A tryptophan on one strand of the target, a bacterial DUF3224 domain-containing protein, is the most distinctive residue of this site. Its broad ring lies against the second helix of a 91-residue minibinder.

Target sequence: MDGTFQITEWDENAYNDSGDGVKKSHAKIKQQYSGAIIGASELQYLMSYQSATTAVFVGFEVVNGVIDGKSGTITLQHNGKFENGVASSEFSIVTGSGTGELAGVEGNGSFRSGAAGQASYQLTLTA

Starting binder: GEEEEEEEEEFIREGLNFFGLLPILMAFGGLSKEEKKFIIKANIEFSEEEQKEVEKEVPELVIELIKASKEERREITKKILKIIEEYYNRR

Folding the sequences together gives this model.
Amino acid sequence: MDGTFQITEWDENAYNDSGDGVKKSHAKIKQQYSGAIIGASELQYLMSYQSATTAVFVGFEVVNGVIDGKSGTITLQHNGKFENGVASSEFSIVTGSGTGELAGVEGNGSFRSGAAGQASYQLTLTA
Amino acid sequence: GEEEEEEEEEFIREGLNFFGLLPILMAFGGLSKEEKKFIIKANIEFSEEEQKEVEKEVPELVIELIKASKEERREITKKILKIIEEYYNRR
């Protein structure tokens, strides 16, 4: 199943600045989902910048909405990168995180950003 | 090293898109919460053409920003934000 999301808030703050251009930061981001997922999410990433234009990140995203016609929440665990203006991630549903009609769901997916902070995602449910 | 730094600068001059500018400003720019909200609003509302116009005007300022000391970053960031604001207000 697929769709898009749009970043709607982004608050990022450095917490380790070595002075050589390599930086660690904490990003708090809110997103709005369309397509197979309809709803909103809040996430926190830990960013590790190799340069001003290159980073890797990990974090957790809580999605609240309707996923394939089922309402509730899930938590996604991300492993991603930012490179040459493109953010991408592979993620999985944290086992046991689903609530409501999403209780017991498992799955994985990916996203790739495009213009204007909008990204395309793919989600595969495996249970 | 110096060779990797030159490659990064060349990318910024030739290949940095508007979305690629955002993490740099968020991480390096020393933005207030209101300024962070503004650049996200601009990112959502700008047309592709408006994004490309900003992309043409900011590369040298971005290079200056990433090389700057912490004390110098704020002034450079104000210049970048002024460019974004000018395009935003033309709408």

Every structure here is predicted, and every verdict on binding comes from a computed assessment of the interface rather than a measurement.

At the start, binder L22, P23, M26 and I40 surround that tryptophan, W10. Helix 1 meets the target around S51, A52 and T53, while binder K36 and R73 form salt bridges with target D11 and D17, respectively. Each candidate is built from the current lead and compared with it, and its substitutions carry forward only if it ranks higher.

The first candidate is E4R, at a helix 1 glutamate with no steady hold on the target. It ranks about level with the starting design. The arginine only grazes target Q50, probably too lightly for the reversed charge to matter.

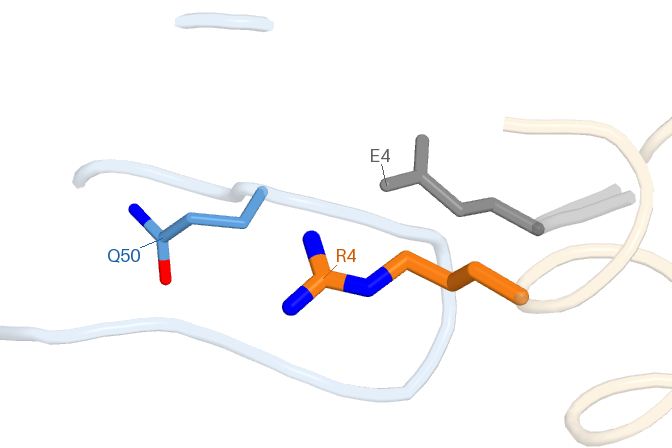
E4R beside target Q50, with the old side chain in gray, the new one in orange and the target in blue. These views use one predicted model apiece and draw its polar contacts as dashes; the discussion ignores those that don't recur across predictions.

L22K places a lysine in helix 2, where leucine rests against target W10. The candidate ranks far lower. It cannot be placed reliably on the target, so there are no new contacts to read. A likely cause is that a charged side chain is costly to bury where leucine offers the ring a nonpolar surface.

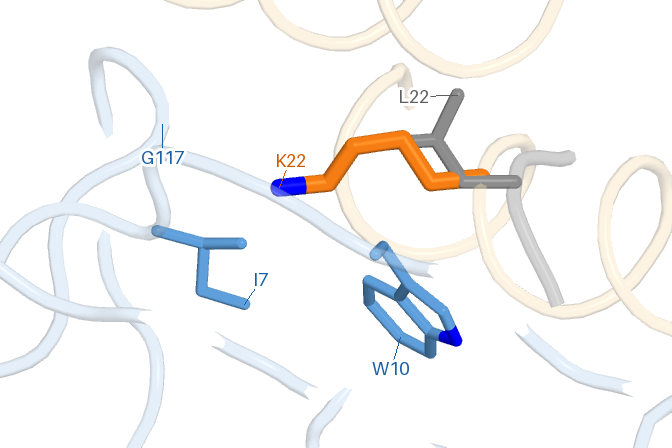
L22K with target I7, W10 and G117.

The next candidate combines I40V, N43L and Q51K. In helix 3, I40 lies against target I7, T8 and W10, and N43 skims Q6, A116 and G117. Binder Q51, in helix 4, just reaches target A116.

This combination comes out ahead in the prediction and becomes the current lead. V40 now meets target T8, E9 and W10, L43 settles against A116 and G117, and K51 still only brushes A116. Leucine may suit the small, nonpolar alanine and glycine surface better than asparagine does, but no substitution can be credited alone.

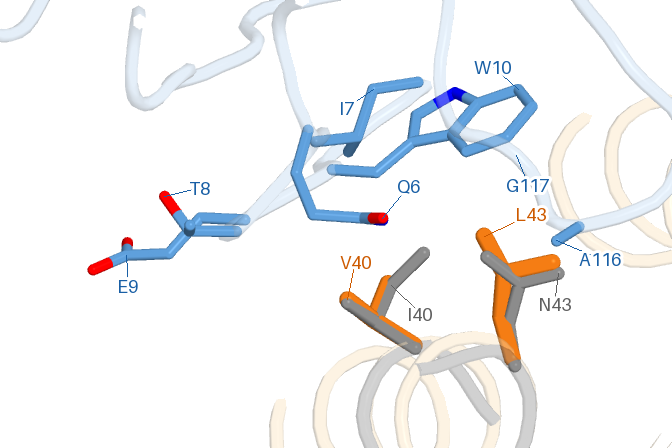
I40V and N43L with target Q6 to W10, A116 and G117.

P23V replaces a helix 2 proline that touches target W10 and F82. The substitution is predicted to stabilize the complex and joins the current lead. Valine keeps both partners and adds target Y49. Elsewhere, binder N17 and K51 gain hydrogen bonds to the backbone of target G85 and A116, respectively. A branched side chain may fill this aromatic hollow better, and replacing proline restores a backbone NH, which could help the helix settle.

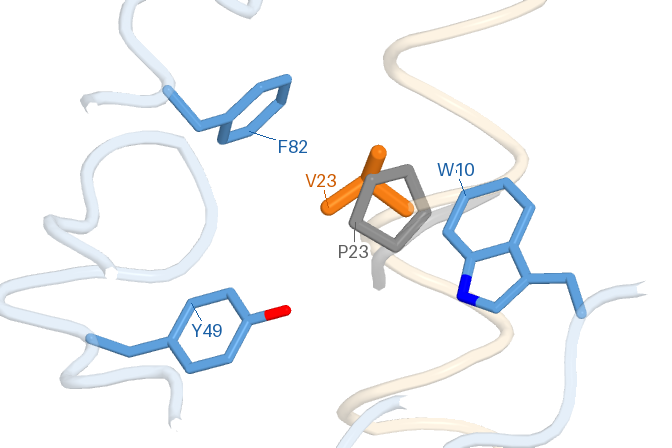
P23V among target W10, Y49 and F82.

K41E reverses the charge of a helix 3 residue that makes no lasting target contact. The ranking hardly moves, and the lysine stays. Glutamate finds no partner either, consistent with a position outside the interface.

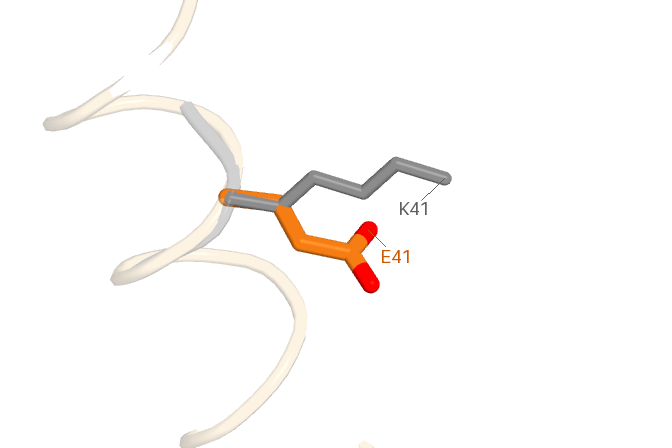
K41E, with no target residue close enough to draw.

I24F, M26Y and K36R arrive together. In helix 2, I24 lightly touches target A52 and T53, and M26 lies on W10 and E12. In helix 3, K36 makes a salt bridge with target D11 and hydrogen bonds to N13 and the E12 backbone.

The prediction puts this candidate far behind. Yet F24 presses on target A52, Y26 contacts W10 through E12 and hydrogen bonds to the W10 backbone, and R36 retains the lysine's polar links. These contacts do not explain the drop. All three side chains are larger, so crowding is one possibility.

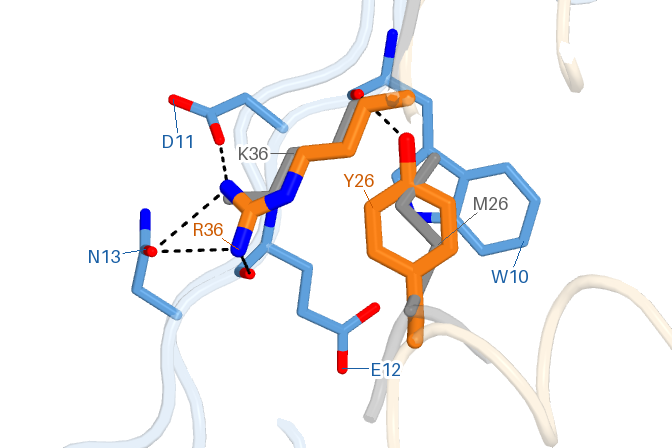
K36R and M26Y with target W10, D11, E12 and N13.

In helix 1, F11E swaps a ring that leans on target T53 and N84 for a carboxylate. The result is roughly a tie, leaving the current lead in place. E11 hydrogen bonds to T53, while binder E8 loses its hold on that threonine, so the changes may simply offset each other.

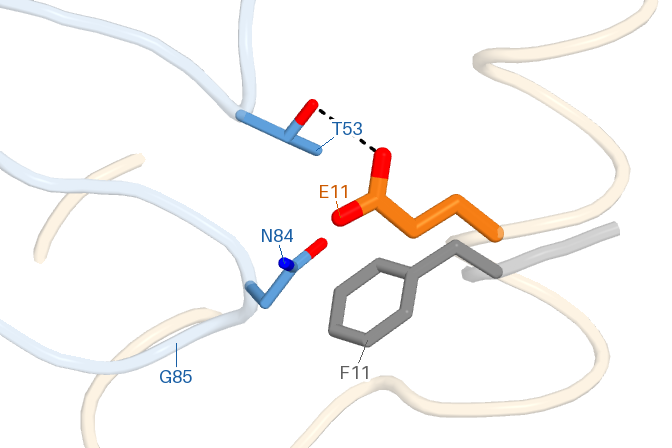
F11E with target T53, N84 and G85.

N17T alters a binder loop residue that touches target G85 and A115 and hydrogen bonds to the G85 backbone. Predicted stability is essentially unchanged, and the substitution is not kept. Threonine retains only the A115 contact, suggesting that the bond to G85 is dispensable.

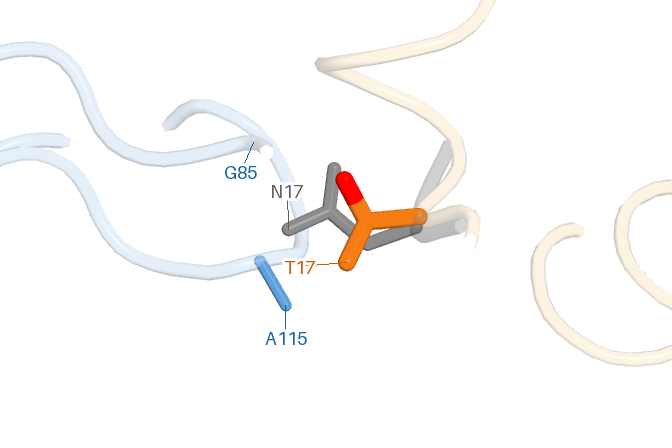
N17T beside target G85 and A115.

E4R is now tried on the current lead, where the glutamate still has no steady partner. It ranks neither clearly higher nor lower. This time the arginine hydrogen bonds to the backbone of target Q50, but such a bond at the rim probably gains little over bonding to water.

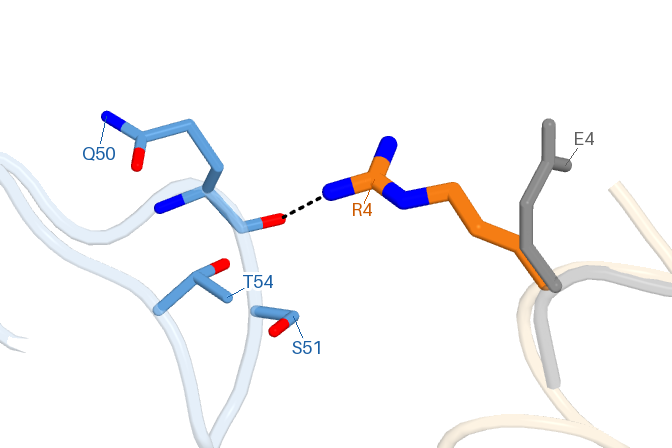
E4R with target Q50, S51 and T54.

Another candidate joins I24L, A27F and L43F. Binder I24 grazes target A52 and T53, A27 sits against Y49, and L43, in the current lead, only skims Q6, I7, A116 and G117.

Together they are predicted to destabilize the complex severely. L24 meets target A52 and F43 meets G117, while F27 spreads over G21, V22, Y49, S51 and A52. Meanwhile, binder F19 loses target G117, V40 loses T8, and E8 loses its bond to the T53 backbone. The added rings may push the binder out of its seat, though the responsible substitution is not isolated. New contacts need not mean a better fit.

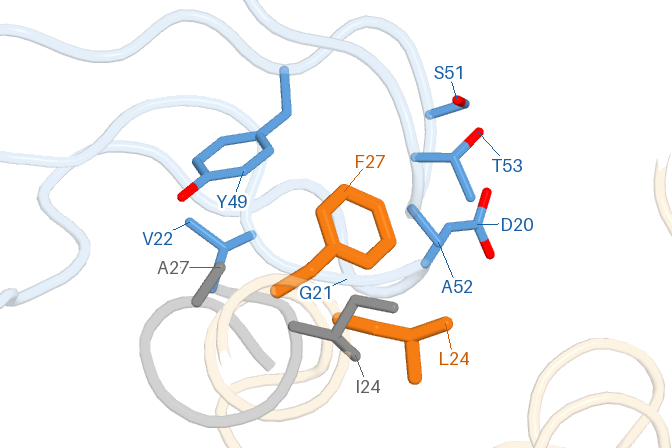
A27F and I24L with target D20 to V22, Y49 and S51 to T53.

F18W, F19H and I24H all fall in helix 2. F18 has only a glancing contact with target A115, as I24 does with A52 and T53, whereas F19 nestles among W10, F82, A87, S113 and G117.

This candidate ranks far below the current lead. W18 lies on target A116, and H24 just reaches A52. H19 keeps W10 and A87 and hydrogen bonds to S113, but gives up F82 and G117. A smaller, more polar ring plausibly suits this largely nonpolar pocket less well, although either companion could contribute.

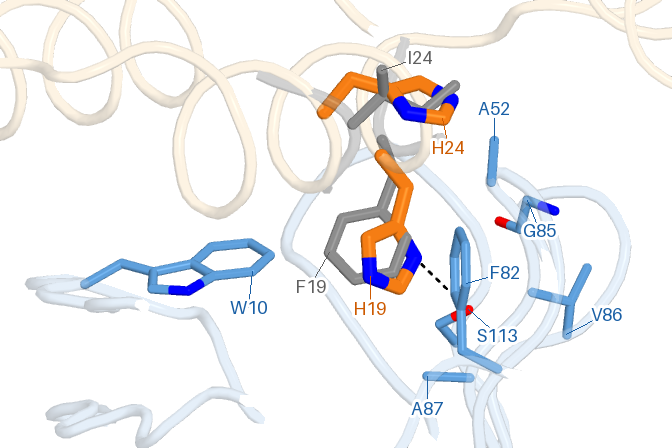
F19H and I24H with target W10, A52, F82, A87 and S113.

Next come N17G, V23T and I66V. Binder N17 touches target G85 and A115, V23 contacts W10, Y49 and F82, and I66 in helix 4 rests on A52.

The candidate comes out about even and is set aside. G17 has no steady contact, T23 keeps target W10 and F82, and V66 stays on A52. Threonine has nearly the shape of valine, which may explain the tolerance, though other shifts, including a new salt bridge from binder K33 to target D11, could mask a cost.

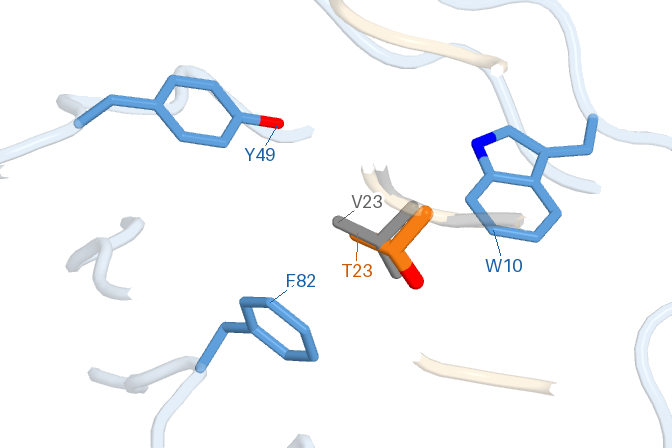
V23T with target W10, Y49 and F82.

E8M, F19H and L22I span helices 1 and 2. E8 hydrogen bonds to target S51 and T53 and to the backbone of A52 and T53. F19 occupies the pocket beside target W10 and F82, and L22 lies on W10.

This set ranks lower. M8 touches target A52 but makes none of those hydrogen bonds, and I22 remains on W10. H19 keeps W10 and bonds to S113 and the backbone of G85 and A115, yet again loses F82. Poorer pocket filling and the loss of polar contacts at position 8 are both plausible causes.

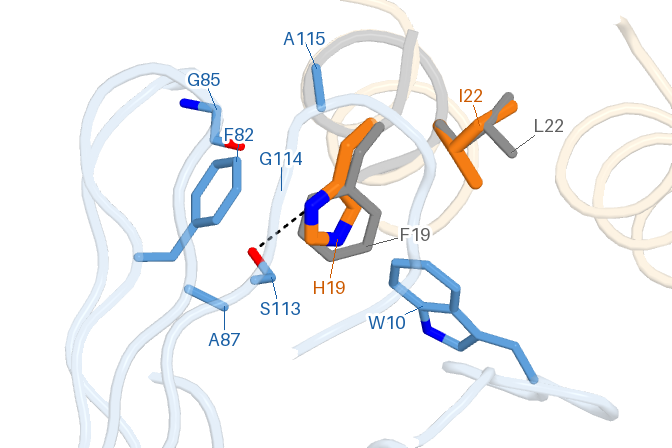
F19H and L22I with target W10, F82, G85, S113 and A115.

E7R changes a helix 1 glutamate that has no regular target partner. The prediction is much the same, so the current lead stands. Arginine also fails to engage the target, which probably explains the indifference.

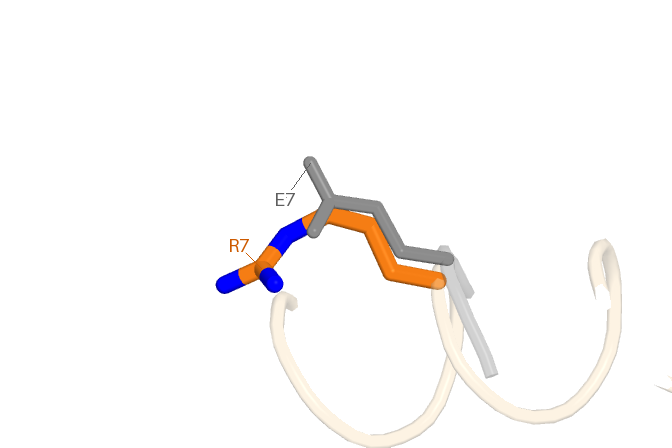
E7R, with no target residue near enough to show.

E8S shortens the side chain that hydrogen bonds along target S51, A52 and T53. It ranks on a par with the current lead. Serine still bonds to S51 and T53, although the links to the target backbone disappear. A small hydroxyl group thus appears sufficient, with no need for a negative charge.

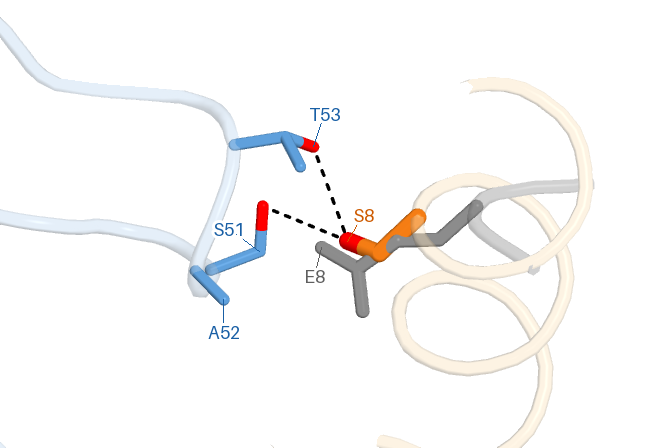
E8S with target S51, A52 and T53.

F11Y adds a hydroxyl to the ring lying against target T53 and N84. Neither design pulls ahead, and phenylalanine stays. Tyrosine preserves those contacts and adds hydrogen bonds to the backbone of N84 and G85, while binder E8 loses a bond to T53. The new bonds may only repay that loss and the cost of displacing water.

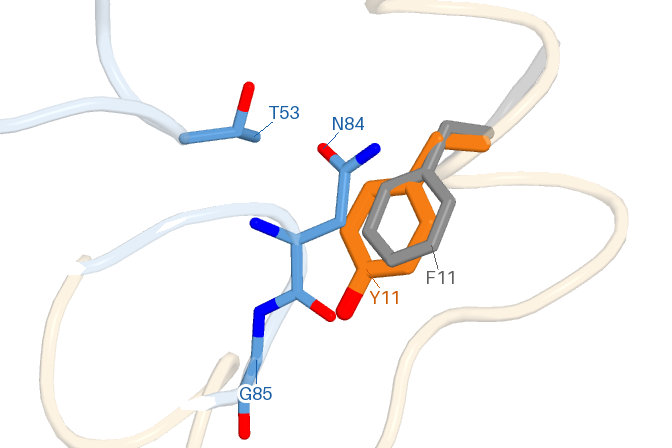
F11Y with target T53, N84 and G85.

I39L, L43R and R73K are tried as a group. In helix 3, I39 has no steady contact and L43 brushes target Q6, I7, A116 and G117. In helix 5, R73 forms a salt bridge with target D17.

The ranking is about unchanged, and none is retained. L39 stays clear of the target, R43 lies against G117, and K73 loses the salt bridge. That ion pair may be worth little, and position 43 does not seem to require a nonpolar residue, though opposing effects could cancel.

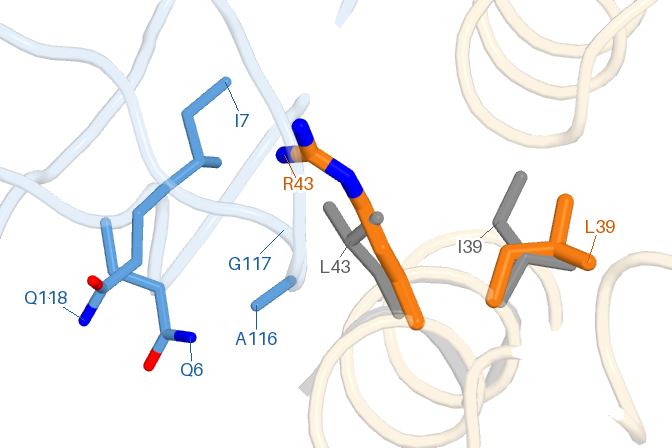
L43R and I39L with target Q6, I7 and A116 to Q118.

The best design overall carries P23V, I40V, N43L and Q51K. It ranks far higher than the start, and its interface is predicted with confidence.

Final binder: GEEEEEEEEEFIREGLNFFGLLVILMAFGGLSKEEKKFIVKALIEFSEEEKKEVEKEVPELVIELIKASKEERREITKKILKIIEEYYNRR

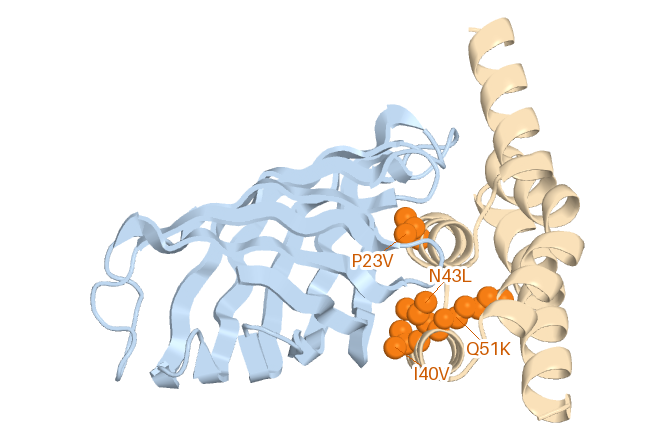
The final complex, with the target in pale blue, the binder in pale orange and the side chains that differ from the start as orange spheres.

For this target, the predictions favor a close-fitting, mostly nonpolar helix 2 against W10, Y49 and F82. On the binder, that means phenylalanine at 19, leucine at 22 and a compact branched residue at 23, where valine gives the only gain traced to a single substitution. Binder M26, A27 and V40 complete this surface. Around it, the favored design has a hydrogen-bonding glutamate or serine at 8 facing target S51 and T53, and lysine at 36 facing target D11. Binder positions 4, 7, 11, 17 and 41 tolerate the substitutions tried, and extra hydrogen bonds at the rim bring no clear benefit.

The clearest thing to avoid is lysine at 22. Histidine at 19, methionine at 8, replacements for I24, and bulky rings at 26, 27 or 43 also deserve caution, as they appear only in candidates that rank lower, though always alongside other substitutions. The predictions reward modest adjustments of shape around the tryptophan more than added bulk.